Editing a minibinder against an NlpC/P60 domain-containing protein

Target sequence: MENQYGICRVAVAPLRADASDKAEIVSQLLFGDHVEIIQKEERWWLIQNGYDGYEGWMDFRQLAPISQDQFAEMHDCKLLAPLSFNNVLSAADGSAYHLSPASNIPFLKDGYCYAGEEKFKLNFEVYDNRAINFKDQVTGTAKFFRNIPYLWGGRHLFGLDCSGFTQTVFKMLGIKLNRDASQQAEQGELVGFLAECRAGDLAFFDNEEGRITHVGIMLSPNEIIHSSAKVKIDPIDDQGIFNKELGKYSHKLRIIKRFVD

Starting binder sequence: GISRKEIDEAHREYARAYNRYGGEDERFDRAFREYRSAYLEYSEMLIRHGLDSRREREAFREVQEAYEEVSDAYDELMEKRERRR

Modelled complex:
């Protein structure tokens, strides 16, 4: 059978635009991300991320095989690495894996999780994203990532792009966002005015051609937290985001979307 | 007619006026709500279907139509405010 399923067995695995170490990194998998394998070329496998459908080429050695039933079960995984810099798994040989927040904790049983046949001991209390209150938690969850650097394609505590940041925060809050800002802009319900914004609304920014190029999380009608150079809080008005360091507007506001009433 | 860039700029200006002066003039409030509805639909079509698609052009025409009344109502509101000294 050519169609197979895998799970990410390393803390962070690059997804690339092409089957080459020189190709652009377009996204990354985190530990416990489940995938469908679409095409195989020696070292490089084209995969589709089961969480958001995003496709990319990766080194097959960063995946462990899983069954179709295991792949299907992972669609409903609610157990995550918490908001901490100390998410340590112990491998069978005693060595440590350091997980980013929002990494999946697959097939948890008796204090262990499993990436295929590989067994890992948890050294942290697992986070369950079902017992949350979005309104109470969104601001604190977003601010946890403050000052983490921008990284094109990034989804982890040492690098986040704009939509990787929003996707990560929303995953911790039990809401599934697609990977790219333009895809996220198609989700949620329109908010008509900046003044009507609530903490947790997503603001989307476009270029001169009307294509969505950036996204951030509203904290209030006049403040946004977003990954641009780093995760930071900037002023926003009806024109867009004002970059205090450069003394000018950096992003032009197009629409705002709400995901939770 | 009014360009897409001009419409985006107008939306920002009228949204600010509605936020600041809402409740002061029924004509402006009603006109702006209709304009906003058209503008939001246009933004959705632009995002989903792209610039110059059939759906985007149709939605943009609705914005252009709503713009005529909201621009007139805005001018009237600003004149009333200038006289309210």
């Amino acid at each position: 059978m050519e169609n197979q399923y895998g799970i990410c067995r390393v803390a962070v695995a690059p997804l690339r635009a092409d089957a080459s170490d020189k190709a652009e990194i377009v996204s990354q998998l985190l530990f416990g991300d489940h995938v469908e394998i679409i095409q195989k070329e020696e070292r490089w496998w084209l995969i589709q991320n089961g969480y958001d459908g995003y496709e990319g080429w990766m080194d097959f050695r960063q995946l462990a095989p899983i069954s179709q039933d295991q792949f299907a079960e992972m669609h409903d995984c609610k157990l995550l690495a918490p908001l901490s810099f100390n998410n340590v798994l112990s491998a069978a040989d005693g060595s440590a894996y350091h997980l980013s927040p929002a990494s999946n904790i697959p097939f948890l049983k008796d204090g262990y999780c499993y990436a295929g046949e590989e067994k890992f001991k948890l050294n942290f209390e697992v986070y369950d994203n079902r017992a949350i209150n979005f309104k109470d938690q969104v601001t604190g969850t977003a601010k946890f990532f403050r000052n983490i650097p921008y990284l094109w394609g990034g989804r982890h505590l040492f690098g986040l792009d704009c939509s990787g940041f929003t996707q990560t925060v929303f995953k911790m809050l039990g809401i599934k966002l697609n990977r790219d800002a333009s895809q996220q802009a198609e989700q949620g319900e329109l908010v008509g005015f900046l003044a009507e914004c609530r903490a947790g609304d997503l603001a989307f920014f476009d270029n001169e051609e009307g294509r969505i190029t950036h996204v951030g999380i509203m904290l209030s009608p006049n403040e946004i937290i977003h990954s641009s150079a780093k995760v930071k809080i900037d002023p926003i008005d009806d024109q867009g985001i004002f970059n205090k360091e450069l003394g000018k507007y950096s992003h032009k506001l197009r629409i705002i979307k709400r995901f939770v009433d | 007619g009014i360009s897409r860039k001009e419409i985006d700029e107008a939306h920002r200006e009228y949204a600010r006026a509605y936020n600041r002066y809402g409740g002061e003039d029924e004509r402006f409030d009603r006109a702006f709500r209709e304009y906003r509805s058209a503008y939001l639909e246009y933004s959705e079509m632009l995002i989903r279907h792209g610039l110059d698609s059939r759906r985007e052009r149709e939605a943009f025409r609705e914005v252009q139509e709503a713009y005529e009344e909201v621009s007139d109502a805005y001018d009237e509101l600003m004149e009333k405010r200038e006289r309210r000294r």

All structures and outcomes here are computed, not measured, with each effect judged by comparing modelled interfaces.

R16T changes a residue in the binder's first helix that only grazes the target's D238. Is this variant predicted to gain or lose affinity relative to the reference, the best design so far? It gains affinity and becomes the reference. Threonine also just grazes D238, but the binder's A15 now rests against that residue and N19 hydrogen-bonds to it, while salt bridges from binder R36 and R48 disappear. A shorter side chain may let the helix settle closer to the D238 loop.

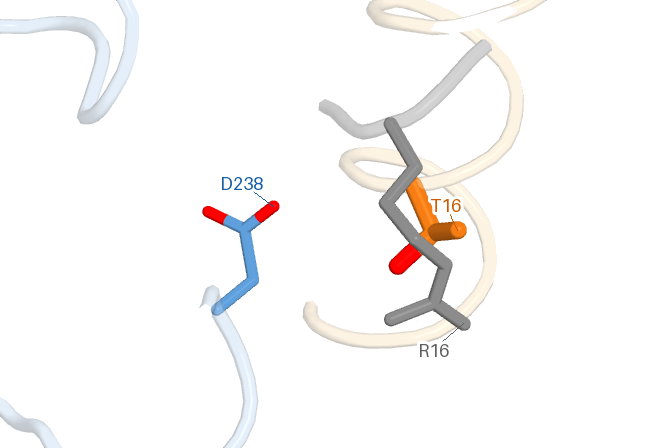
R16T beside target D238, with the old side chain gray, the new one orange and target residues blue. Only one of the repeated predictions is pictured each time, with dashes for its possible hydrogen bonds; some don't hold up in repeat predictions, and the text doesn't count them.

R48, in the binder's second helix, lies against the target's E186, hydrogen-bonds to its backbone and sits near the like-charged K257. What does R48Y do to predicted affinity? Nothing meaningful, so R48 stays. Tyrosine keeps contact with E186 and hydrogen-bonds to K257, but the backbone bond goes, as does binder E44's salt bridge to K257. The gains and losses may cancel.

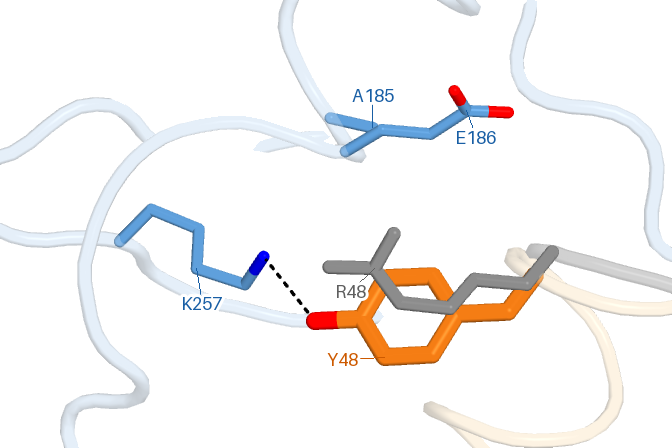
R48Y with target A185, E186 and K257.

Next door, I47 nestles among the target's A185, I212 and I255. Is the I47F variant expected to bind more tightly than the reference? No, much less tightly. The model cannot place this binder with confidence, so there are no new contacts to read. The hydrophobic patch probably fits a branched aliphatic side chain but lacks room for a ring.

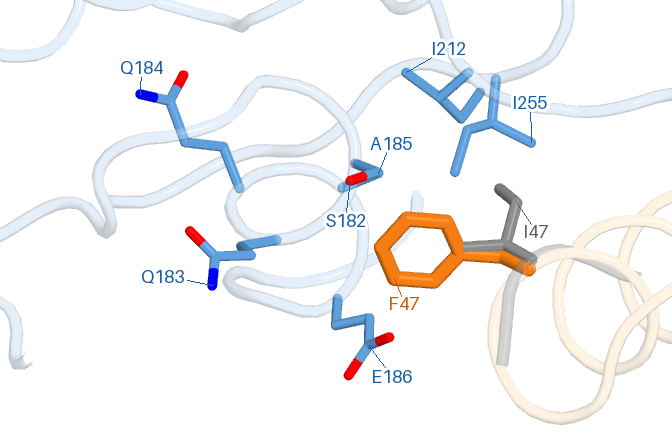
I47F laid onto the reference pose, near target A185, I212 and I255.

Y39, in the second helix, hydrogen-bonds to R254 on a target strand. Suppose we claim that Y39H makes a better predicted binder: agree or disagree? Disagree; it is far worse. Histidine hardly reaches R254, the binder shifts, and its R12 and Y18 lose contact with target D238 and F193, respectively. The smaller ring seems too short to hold this part of the interface.

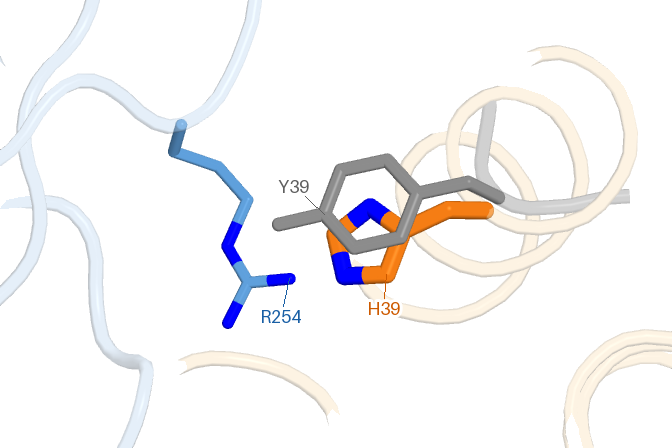
Y39H with target R254.

L46K replaces a second-helix leucine that rests on the target's loop residue G210. Does modelled affinity rise or fall? It falls. Lysine gives up G210 and brings its positive charge near target R254, while binder R12 and R48 also lose packing. Exchanging a nonpolar contact for charge repulsion is the likely cost.

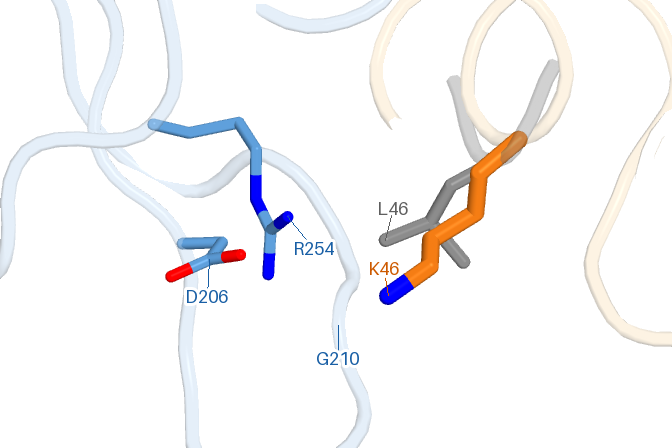
L46K with target D206, G210 and R254.

In the first helix, R12 lies along the target's D238, Q239 and K252, despite sharing a positive charge with the last. What does R12E do to computed affinity? It lowers it sharply, and no reliable binding position emerges. Glutamate might look like a partner for K252, but it would also put a negative charge near D238, which may matter more.

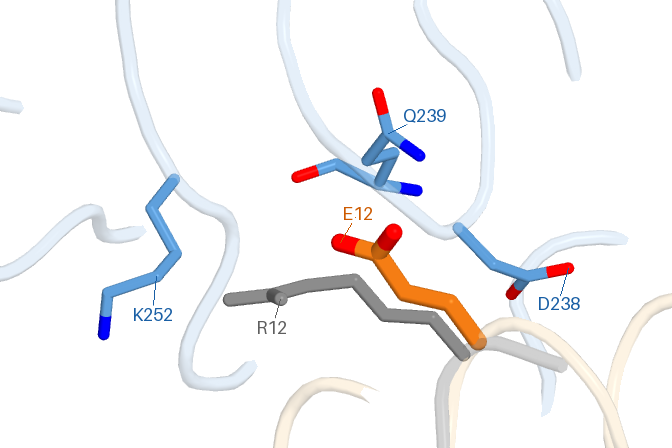
R12E laid onto the reference pose, with target D238, Q239 and K252.

R12H puts a small, mostly neutral ring in place of that same arginine. Is this variant predicted to bind more tightly than the reference? No, about as tightly, and R12 is kept. Histidine leaves K252, stays against D238 and Q239, and hydrogen-bonds to the Q239 backbone. A positive charge therefore looks dispensable here, provided the side chain still lies comfortably along the loop.

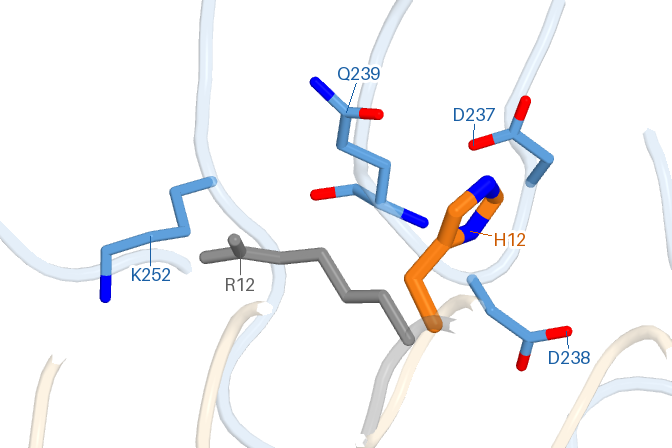
R12H with target D237, D238, Q239 and K252.

F32W and R36V come together in the second helix, where F32 touches the target's loop residue F193 and R36 covers both G192 and F193. Would you agree that the pair improves predicted binding? The model disagrees: the variant is far worse and cannot be positioned with confidence. Tryptophan may crowd F193, or valine may be too short to cover it, but neither edit is tested alone.

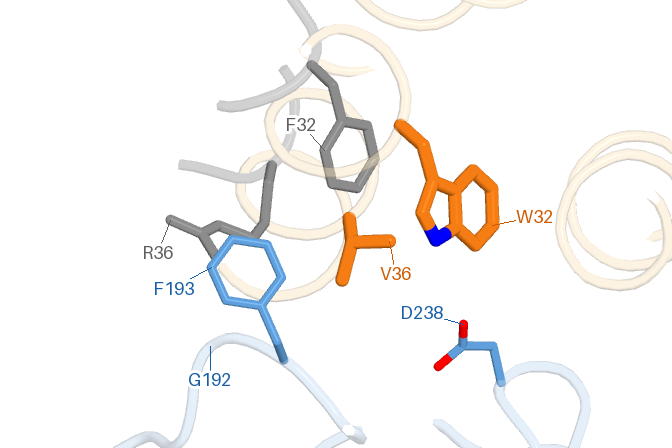
F32W and R36V with target G192, F193 and D238.

A15K and Y18F change the first helix, where A15 meets the target's D238 and Y18 meets F193. Does this variant gain or lose predicted affinity? It loses a great deal. Lysine touches D238 without forming a salt bridge, and phenylalanine only skims F193. Binder R12 also comes off D238, and R48 off E186. Extra bulk at 15 or the missing hydroxyl at 18 could unsettle the helix, and the blame cannot be divided.

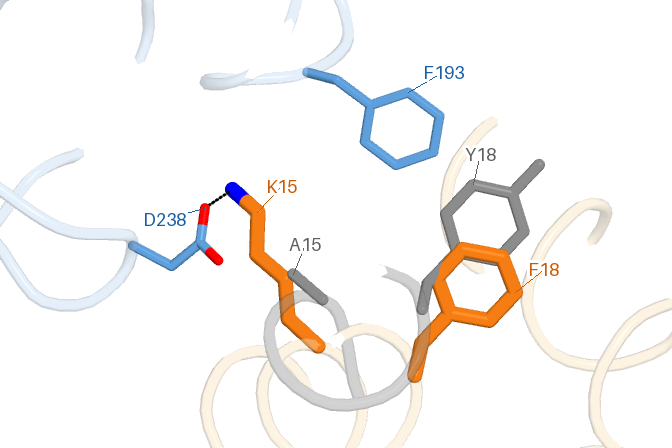
A15K and Y18F with target F193 and D238.

L40, midway along the second helix, sits against the target's G192. What does L40F do to expected affinity? It lowers it. The ring keeps G192 and reaches L253, but the whole binder moves. Binder A15 and T16 pick up Q239, and F32 picks up D238, while R12 leaves both and Y18 leaves F193. The larger side chain appears to lever the binder into a poorer arrangement.

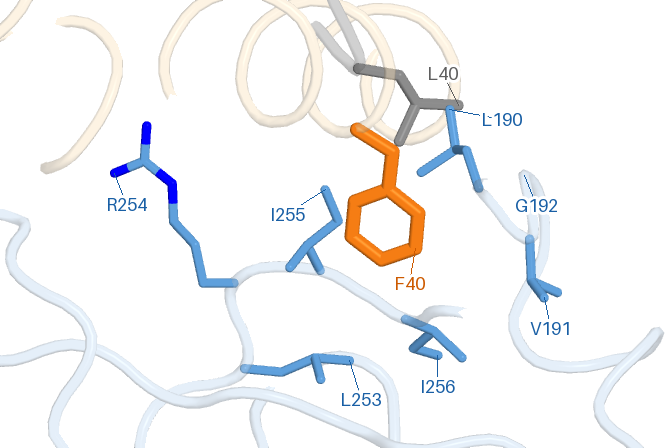
L40F among target residues including L190, G192 and L253.

Y35F removes a hydroxyl from a second-helix residue with no lasting contact to the target. Is the variant predicted to bind more tightly than the reference? Yes, and it becomes the new reference. Phenylalanine makes no lasting contact either. Elsewhere, binder S43 now presses against R254 and R12 loses D238. Any benefit is presumably indirect, and the contacts do not really explain it.

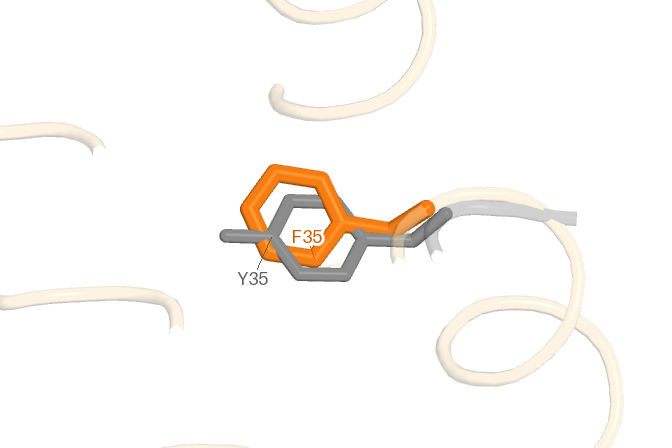
Y35F, with no target residue close enough to be drawn.

R36K and Y39W arrive together. In the current reference, R36 touches the target's F193 and hydrogen-bonds to the G192 backbone, while Y39 hydrogen-bonds to R254. The claim is that this variant is a better predicted binder: do you agree? Agree; it is better, and both edits are carried forward. Lysine keeps the F193 contact and tryptophan lies against R254, though both hydrogen bonds go. A broad ring can pair well with arginine's flat, charged end, which would also fit the poor result with the smaller histidine. Still, neither edit can be credited alone.

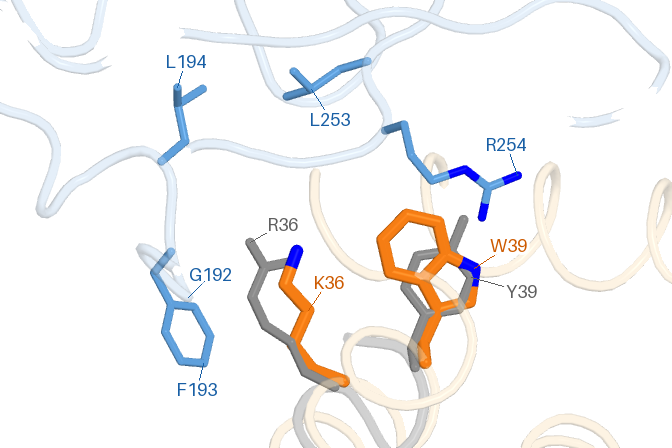
R36K and Y39W with target residues including G192, F193 and R254.

S43, a turn further along, touches the target's R254 and hydrogen-bonds to it. Does S43E gain or lose affinity in the prediction? It loses heavily. Glutamate does form a salt bridge with R254 and reaches I255, and binder R12 and K36 find new contacts. However, binder E44 loses its salt bridge to K257, L46 leaves G210 and I47 leaves A185. The longer side chain probably props this end of the helix away from the target.

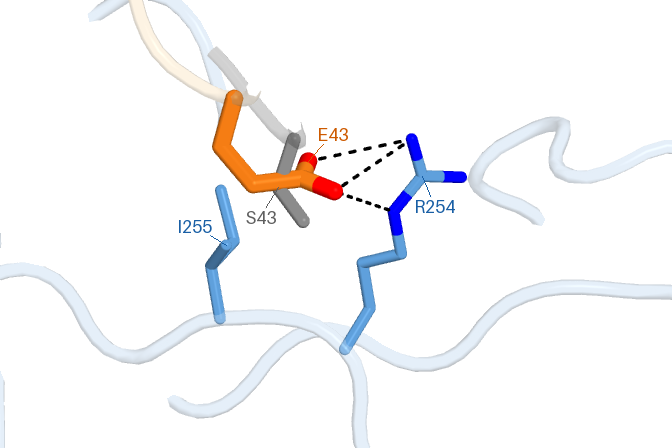
S43E with target R254 and I255.

R12F and Y42W change one residue in each of the first two helices. R12 now contacts the target's Q239 and K252, while Y42 only brushes R254. What does the pair do to modelled affinity? It holds about steady, so neither edit is kept. Phenylalanine lies on D238 and Q239, and tryptophan meets R254. Binder D8 gains a salt bridge to K252, and N19 a hydrogen bond to D238. Position 12 again seems to accept a neutral ring, though the two edits could offset each other.

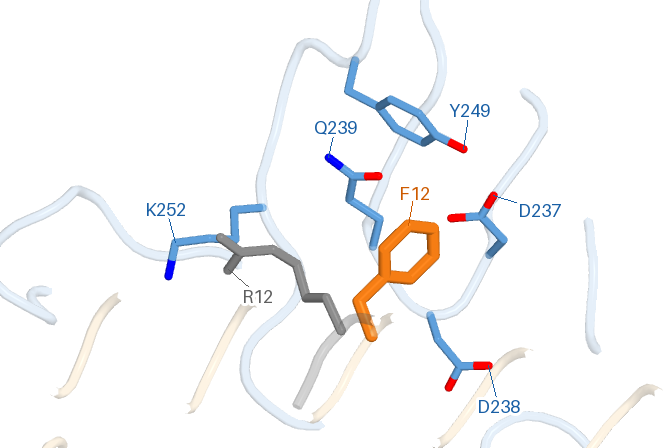
R12F with target residues including D238, Q239 and K252.

S43Q swaps the serine that touches and hydrogen-bonds to target R254 for a longer, uncharged residue. Is this variant expected to bind more tightly than the reference? No, far less tightly. Glutamine keeps both interactions and adds I255, and binder K5 and R12 gain salt bridges. Yet binder L40 loses L190, E44 loses K257 and L46 loses G210. Since glutamate and glutamine disturb the same stretch of helix, size is a likelier cause than charge.

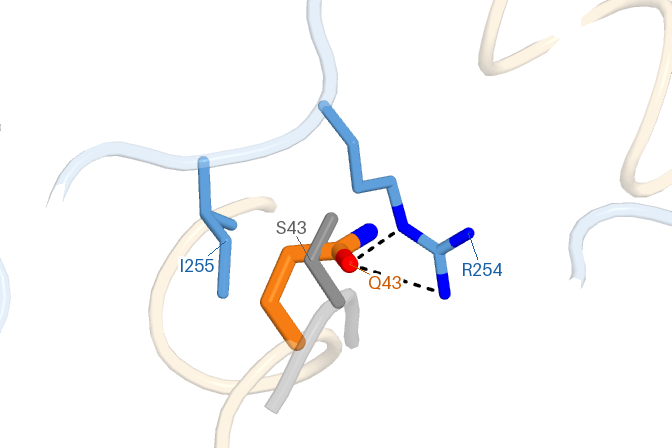
S43Q with target R254 and I255.

The best design overall carries R16T, Y35F, R36K and Y39W. It is predicted to bind far better than the starting design, and its interface is modelled with confidence.

Final binder sequence: GISRKEIDEAHREYATAYNRYGGEDERFDRAFREFKSAWLEYSEMLIRHGLDSRREREAFREVQEAYEEVSDAYDELMEKRERRR

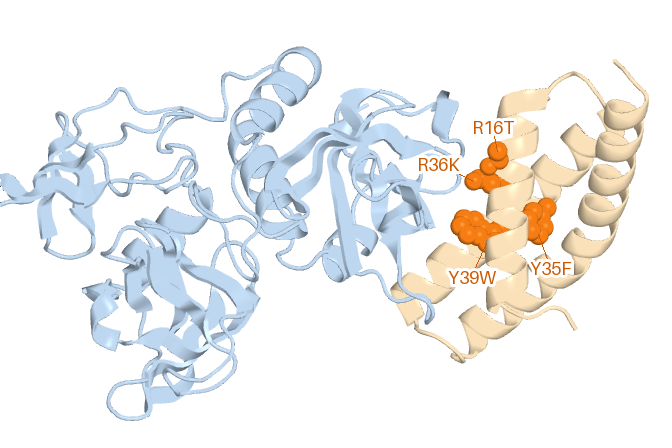
The final complex, with the target pale blue, the binder pale orange and side chains that differ from the start as orange spheres.

The predictions favor a binder whose second helix fits closely against the target around R254. They favor a large aromatic residue at binder position 39 and a small serine at 43, both facing that arginine. Around them, aliphatic side chains suit the surface: L40 against target L190 and G192, L46 against G210, and I47 among A185, I212 and I255. Target F193 is covered by binder Y18, F32 and a long side chain at 36, though these positions are only tested in paired edits. Binder E44 pairs with target K257, and either arginine or tyrosine serves at 48, beside E186.

Along the target's D238 loop, the predictions favor threonine over arginine at binder position 16, with alanine retained at 15, while 12 accepts arginine or a neutral ring. Away from direct contact, they prefer phenylalanine to tyrosine at 35. They argue against glutamate at 12, histidine at 39, lysine at 46, phenylalanine at 40 or 47, and longer side chains at 43, even when these offer a new salt bridge.